# Fitting a helical minibinder to a Chromatiaceae coiled-coil protein

A tryptophan sits amid the charged side chains of a helical surface on our target, a coiled coil domain-containing protein from Chromatiaceae. Facing it is an 83-residue minibinder.

Target sequence: MSKSRDEYIAAMKKQLDEWSEHIADLEKKGHKIKEDARVEYEEHLAALHTRRAEGEKKLAEMRAATESTWEQVKLETDNVWEAFKDSYQAFTAHFK

Starting binder: SVEETVAALIRRIEALQEQLRETFRRLRGRPNPRLEQIARRAERRVRRLERELRRAERMEGGDQRFALRAIGSNLEFIRATLR

Predicted structure:
């Protein structure tokens, strides 16, 4: 497999680890959420977990991809990464 | 130091912007719709990261360190996407 693909996989894994760290931090702060905001908080948190799981799935797909298919997986991965970033920004803006 | 980290991130942003200009130049000569989509999205992400860096400069402590690290990771992801 190409050096570029290996570097992309490494970057994916590093970011997935950082996503897990950010989610854990938000979970730790979650006990301070008022009762009337609890359901919305849980929904936003669930969305972040969903996006992280999607990212893990794309990492597995990228590792299995061939030289001819990995560019398509790269495009799909980029969509997942953008969705996570949007969800995280929405979360922090809403519950700051 | 935070100042050294910010300066390094600025240099990386500038390097990616130059890489993007080169990529778009090549696409004019040899169109590639898939690469063009990736490059245009990367261009928007780099601009967003520039704004995030300005905001992070005004932050303090652990929140600042996390923001700067996240910016760095995003820049590396974009670089890898363009390779």
């Amino acid at each position: 497999m190409s050096k570029s693909r290996d570097e992309y996989i490494a970057a994916m894994k590093k970011q997935l680890d950082e996503w897990s760290e950010h989610i854990a931090d938000l979970e730790k702060k979650g006990h301070k959420i008022k009762e009337d905001a609890r359901v919305e908080y849980e929904e936003h948190l669930a969305a972040l977990h969903t996006r992280r799981a999607e990212g893990e799935k794309k990492l597995a797909e990228m590792r299995a991809a061939t030289e001819s298919t990995w560019e398509q997986v790269k495009l799909e991965t980029d969509n997942v990464w953008e969705a996570f970033k949007d969800s995280y920004q929405a979360f922090t803006a809403h519950f700051k | 130091s935070v100042e050294e980290t910010v300066a390094a991130l600025i240099r990386r942003i500038e390097a990616l912007q130059e890489q993007l200009r080169e990529t778009f130049r090549r696409l004019r000569g040899r169109p590639n719709p898939r690469l063009e989509q990736i490059a245009r999205r990367a261009e928007r992400r780099v601009r967003r990261l520039e704004r995030e860096l300005r905001r992070a400069e005004r932050m303090e402590g652990g929140d600042q360190r996390f923001a700067l690290r996240a910016i760095g990771s995003n820049l590396e992801f974009i670089r890898a996407t363009l390779r």

The structures and binding outcomes here are all predictions, with no measurements behind them.

That tryptophan is target W81, which joins Y8, A11, Q15 and T77 around F77 of the binder's third helix. The binder's second helix presents R41, R45 and R48 to an acidic stretch formed by target D78 and E82. Each variant mutates the working design, the best binder so far, and is compared with it.

## 1. S73->H and F77->W

The S73->H, F77->W variant shows greatly reduced predicted binding. Binder S73 had hydrogen-bonded to target E18, while F77 lay against target Y8 and W81. Both replacements are larger and may crowd the third helix away, but the complex cannot be modelled reliably and neither mutation is isolated.

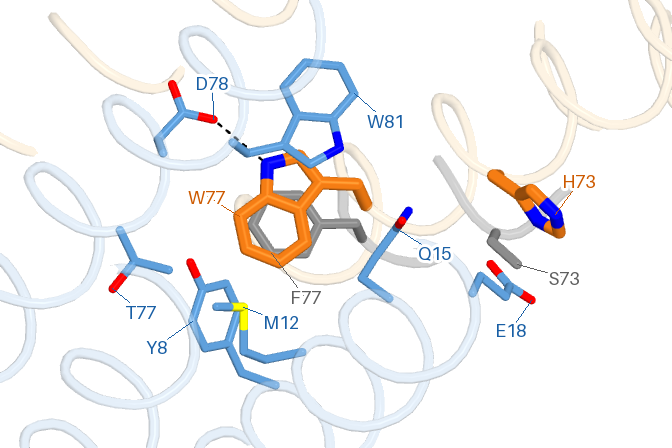
Binder F77->W and S73->H, with old side chains gray, new ones orange, and target residues including Y8, E18 and W81 blue. Here and below, any dashes link polar atoms that lie close in one sampled model; only those that persist from model to model count as bonds in the text.

## 2. R45->N

What R45->N produces is much weaker predicted binding. The arginine had engaged both the carboxylate and the backbone of target D78. Asparagine is short and neutral, and the starting interface apparently cannot absorb that change, though no dependable structure shows why.

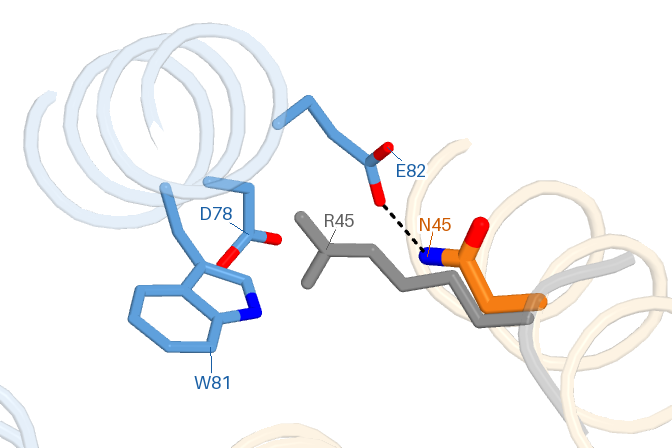
Binder R45->N beside target D78, W81 and E82.

## 3. I38->Y and E52->R

For I38->Y with E52->R, the computed result is a large loss. Binder I38 had rested on target L75, and E52 had paired with target K85. Putting arginine opposite that lysine could be repulsive, but the variant's placement is uncertain and the tyrosine may also contribute.

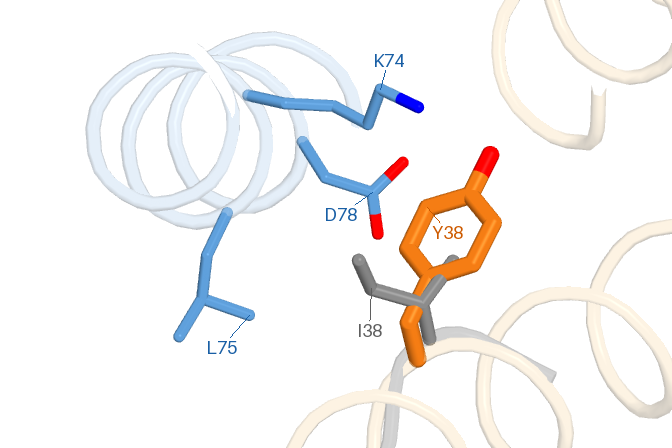
Binder I38->Y, overlaid on the earlier design's pose, near target K74, L75 and D78.

## 4. L49->M and F77->N

L49->M with F77->N yields a binder expected to grip far less firmly. Binder L49 only grazed target K85, whereas F77 filled the patch by target Y8 and W81. No clear binding mode emerges. I suspect the exchange of a ring for a small amide, without being able to clear the methionine.

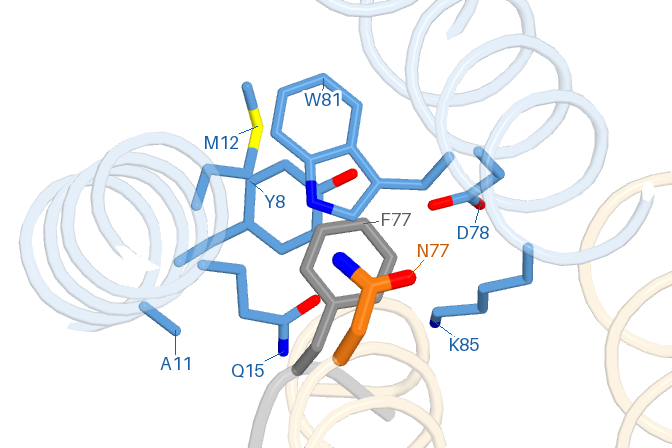
Binder F77->N among target Y8, A11, M12, Q15 and W81.

## 5. R48->N and A70->N

The R48->N, A70->N variant is predicted to bind more strongly, and becomes the working design. Binder R48 had paired with target E82 but also sat near the positive K85; N48 makes no lasting contact. Binder N70 hydrogen-bonds to target E18 and H22, which alanine scarcely reached, and binder S73 gains a hydrogen bond to target Q15. Relief of repulsion, the new bonds, or both could account for the gain.

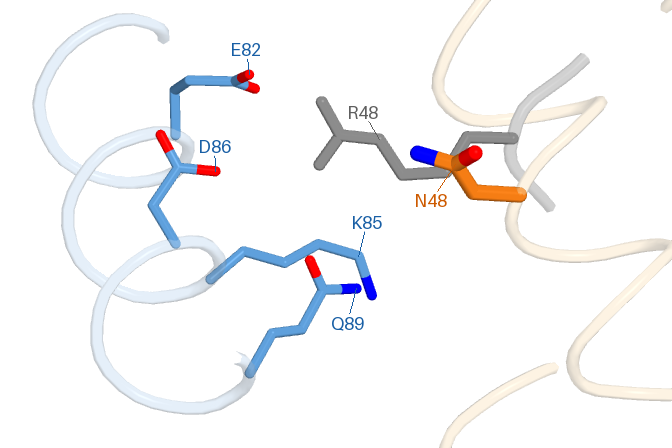
Binder R48->N near target E82, K85, D86 and Q89.

## 6. R45->K and N74->D

The R45->K, N74->D variant shows essentially unchanged predicted binding. Lysine keeps the salt bridge to target D78 but loses arginine's links to that residue's backbone and to target E82. The aspartate hydrogen-bonds to target Q15 and pairs with K85. These effects may cancel, and neither mutation is kept.

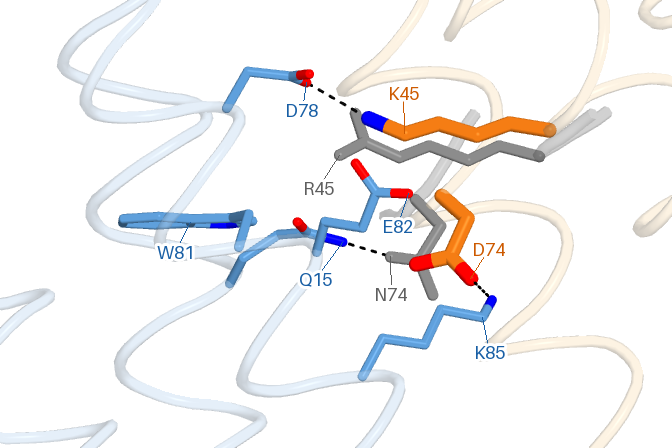
Binder R45->K and N74->D with target Q15, D78, E82 and K85.

## 7. R34->Y, R41->Y and N74->H

Together, R34->Y, R41->Y and N74->H produce far weaker modelled binding. Binder R34 had contacted target Q72 and L75, R41 had bonded to target D78 and N79, and N74 had brushed target Q15. Losing the charge opposite D78 is a plausible cause, but with three new rings and no trustworthy complex it remains a guess.

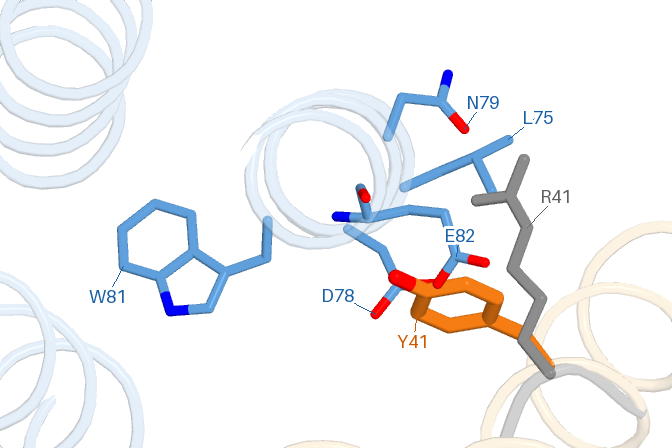
Binder R41->Y, overlaid on the earlier design's pose, near target L75, D78 and N79.

## 8. R41->F and S73->A

With R41->F and S73->A, predicted binding falls far below that of the working design. Phenylalanine cannot reproduce arginine's bonds to target D78 and N79, and alanine lacks the hydroxyl that reached target Q15 and E18. Both helices give up polar anchors, which may be why the binder finds no settled position.

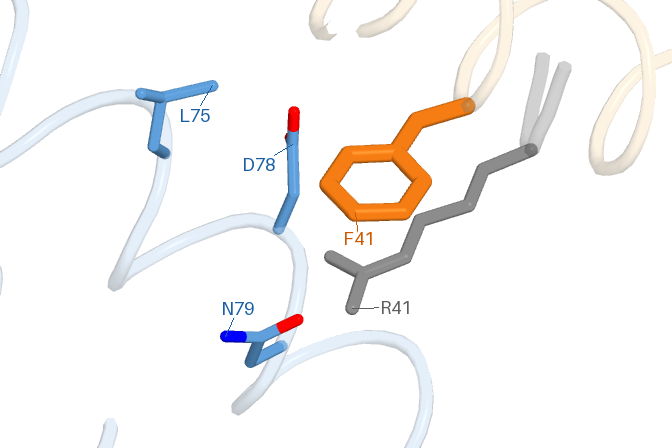
Binder R41->F beside target L75, D78 and N79.

## 9. E52->S, T81->L and R83->K

E52->S, T81->L and R83->K yield a binder predicted to hold much less firmly. Binder E52 was only marginally in contact, T81 made a backbone hydrogen bond with target K74, and R83 paired with target E7. Since leucine keeps a backbone and lysine a charge, these contacts explain little, and the new arrangement is too uncertain to help.

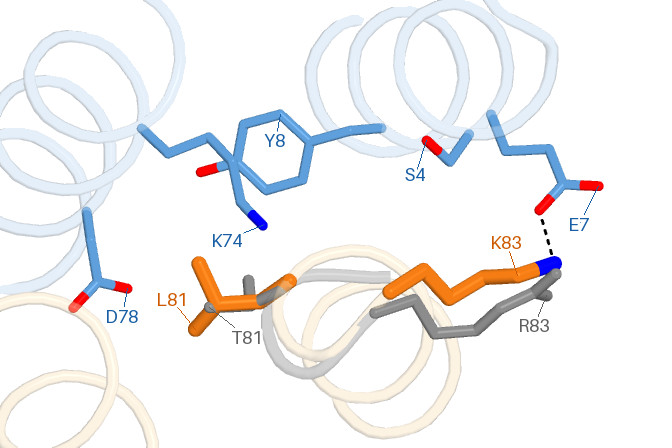
Binder T81->L and R83->K near target S4, E7, Y8 and K74.

## 10. R45->K, F66->M and F77->I

The R45->K, F66->M, F77->I variant is expected to bind far less strongly. Lysine still pairs with target D78 and E82, though without the backbone hydrogen bond, and methionine still lies against target H22. Isoleucine touches target A11, M12 and Q15 but misses Y8 and W81, and binder S73 loses its bond to target Q15. The missing aromatic contacts seem the likeliest cause, although nothing isolates them.

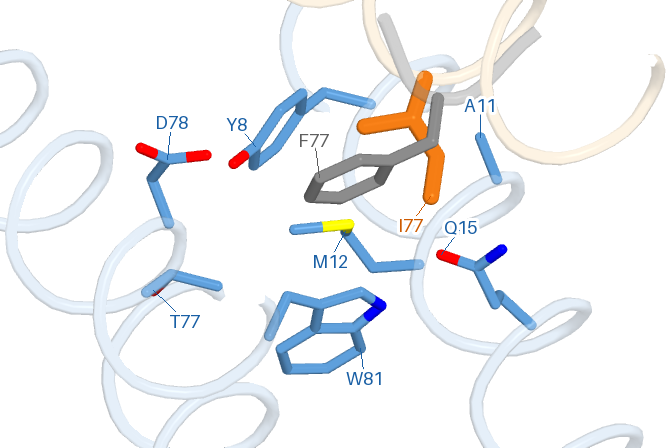
Binder F77->I among target Y8, A11, M12, Q15 and W81.

## 11. R34->D and F66->V

The R34->D, F66->V variant shows sharply reduced computed binding. Binder R34 had reached target Q72 and L75, while F66 leaned on target H22. Shorter side chains could loosen both ends of the interface, but there is no credible model of the complex to check this against.

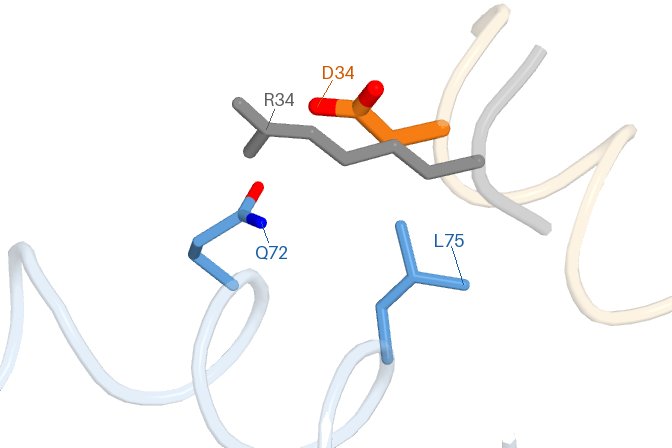
Binder R34->D beside target Q72 and L75.

## 12. N74->F

What N74->F produces is much weaker predicted binding. The asparagine made only glancing contact with target Q15, yet this mutation alone leaves the binder without a defined placement. I infer that a bulky nonpolar ring fits poorly here; a residue with few contacts need not have room to grow.

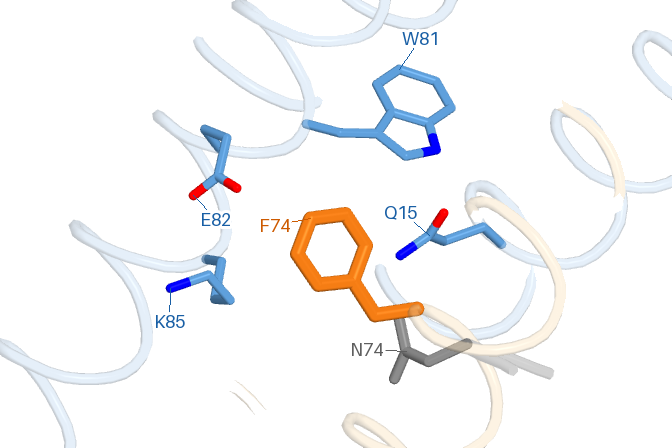
Binder N74->F near target Q15, W81, E82 and K85.

## 13. R41->V and R44->K

For R41->V with R44->K, the predicted result is a heavy loss. Binder R41 had held target D78 and N79, and R44 had paired with target E82. Lysine preserves the charge while valine sacrifices both charge and reach, so position 41 is the stronger suspect, though the bound geometry is unresolved.

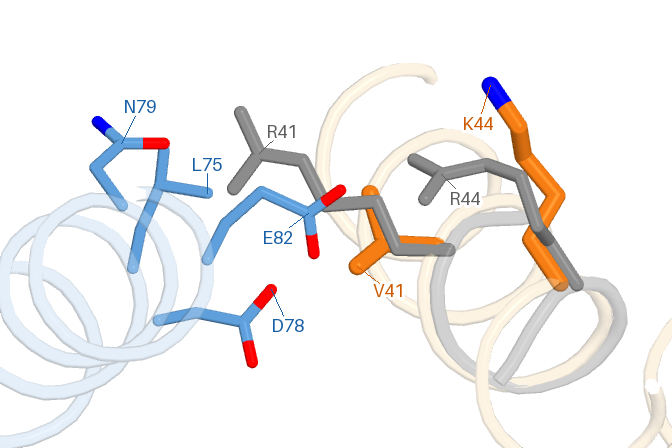
Binder R41->V and R44->K, overlaid on the earlier design's pose, with target D78, N79 and E82.

## 14. R45->N

R45->N yields a binder predicted to grip more firmly, and it is carried forward. The salt bridges to target D78 and E82 give way to contact with W81 and hydrogen bonds to E82 and K85. Binder N74 and I78 also settle against target W81, and R34 against target E71, while S73 loses its bond to target Q15.

This same mutation fared very badly in variant 2. The backgrounds differ only by binder N48 and N70, so its effect evidently depends on one or both.

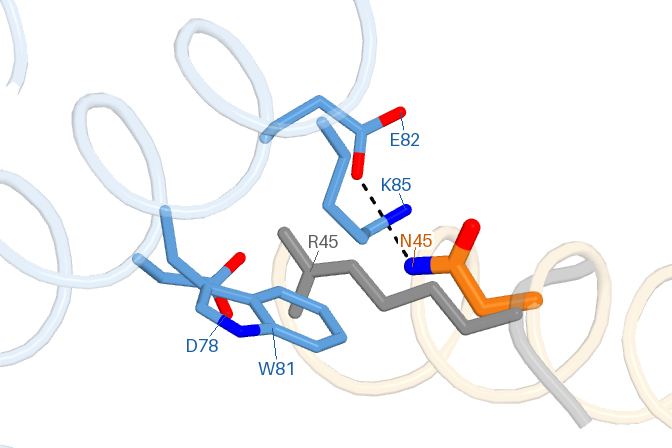
Binder R45->N with target D78, W81, E82 and K85.

## 15. I38->F, N45->R and F77->Y

The I38->F, N45->R, F77->Y variant is expected to bind more strongly, and becomes the working design. Binder F38 covers target K74, L75 and D78, as isoleucine did. The restored arginine regains its salt bridges to target D78 and E82 while touching W81. Tyrosine keeps the old ring's packing and adds hydrogen bonds to target Y8 and D78.

Elsewhere, binder N74 bonds to target K85 and E76 to target K14, while binder R34 and Q37 release target Q72 and L75. A hydroxyl satisfying the polar rim of the aromatic patch is an attractive explanation, but the credit belongs to the combination.

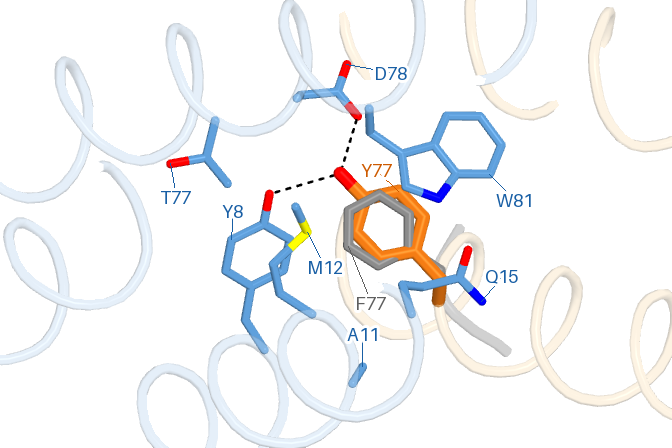
Binder F77->Y among target Y8, M12, Q15, D78 and W81.

## 16. S73->N

The S73->N variant shows about the same predicted binding. Asparagine preserves serine's hydrogen bonds with target Q15 and E18, adds one to K14, and lies against K14 and E18. The cost of taking exposed polar groups out of water may offset the extra contacts. The working design keeps serine.

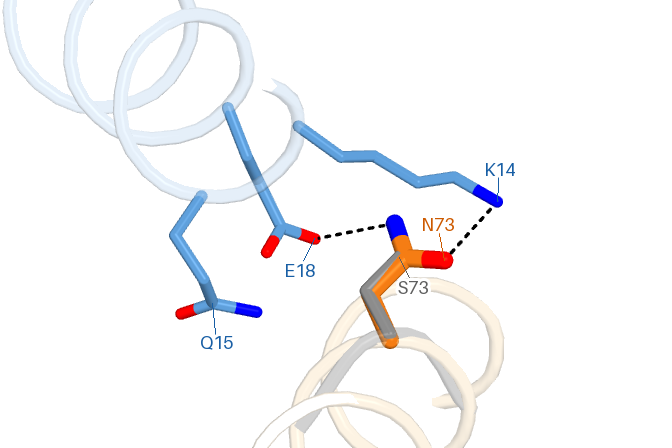
Binder S73->N beside target K14, Q15 and E18.

## 17. F38->H and Y77->L

F38->H and Y77->L together produce far weaker modelled binding. Histidine puts a more polar ring where phenylalanine covered target L75. Leucine has neither tyrosine's aromatic face nor its hydroxyl for target Y8 and D78. No convincing complex results, so either could be responsible, though the loss echoes the earlier variant with isoleucine at binder position 77.

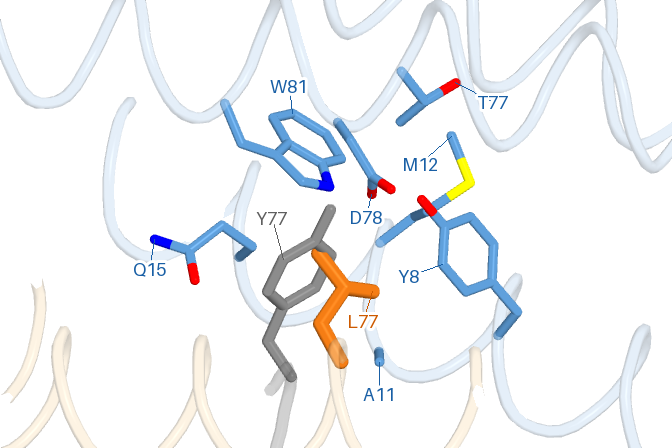
Binder Y77->L among target Y8, M12, Q15, D78 and W81.

## 18. F38->L and E76->R

For F38->L with E76->R, the computed result is rough parity with the working design. Leucine covers the same target K74, L75 and D78. The arginine turns a salt bridge with target K14 into a like-charge approach, and binder N74 loses target W81 and K85. Renewed contacts from binder R34 and Q37 to target Q72 and L75 may compensate. Neither mutation is kept.

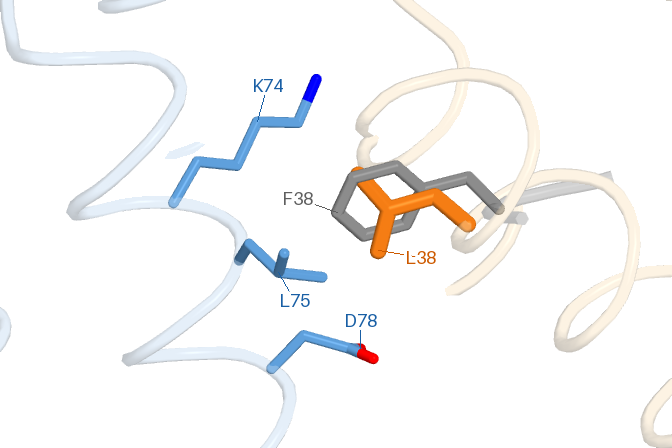
Binder F38->L against target K74, L75 and D78.

## What this target wants from a binder

The best design is variant 15, predicted to bind far better than the start. Its net mutations are I38->F, R48->N, A70->N and F77->Y.

Final binder: SVEETVAALIRRIEALQEQLRETFRRLRGRPNPRLEQFARRAERRVRNLERELRRAERMEGGDQRFALRNIGSNLEYIRATLR

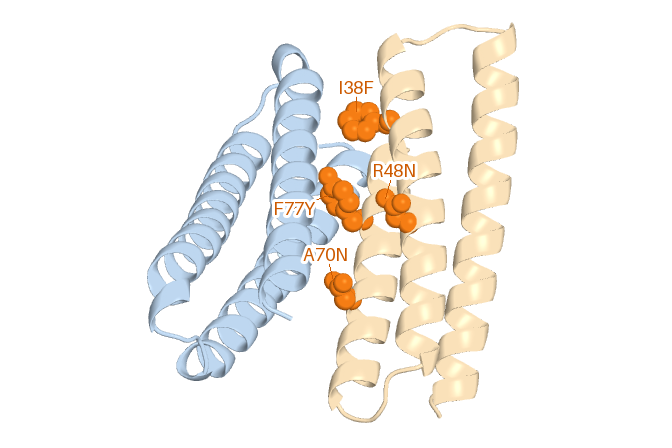
The final complex, with the target pale blue, the binder pale orange, and side chains that differ from the start as orange spheres.

The predictions favor a six-membered aromatic ring at binder position 77, against target Y8, A11, M12, Q15 and W81, with tyrosine also reaching D78. Variants carrying tryptophan, asparagine, isoleucine or leucine there all fare much worse, though always alongside other mutations.

On the second helix, they favor arginine at 41 for target D78 and N79, backed by binder R44 and R45 opposite the acidic stretch, and a hydrophobic residue at 38 over target L75. Binder position 45 can also take lysine or asparagine, depending on the surrounding sequence. A neutral N48 near target K85 is favored in combination with binder N70.

On the third helix, compact polar residues suit positions 73 and 74, facing target Q15, E18 and K85, while binder F66 and R69 meet target H22 and E21 at the edge. The predictions argue against a bulky ring at binder position 74 and, less directly, against stripping the charge from 41 or the aromatic ring from 77.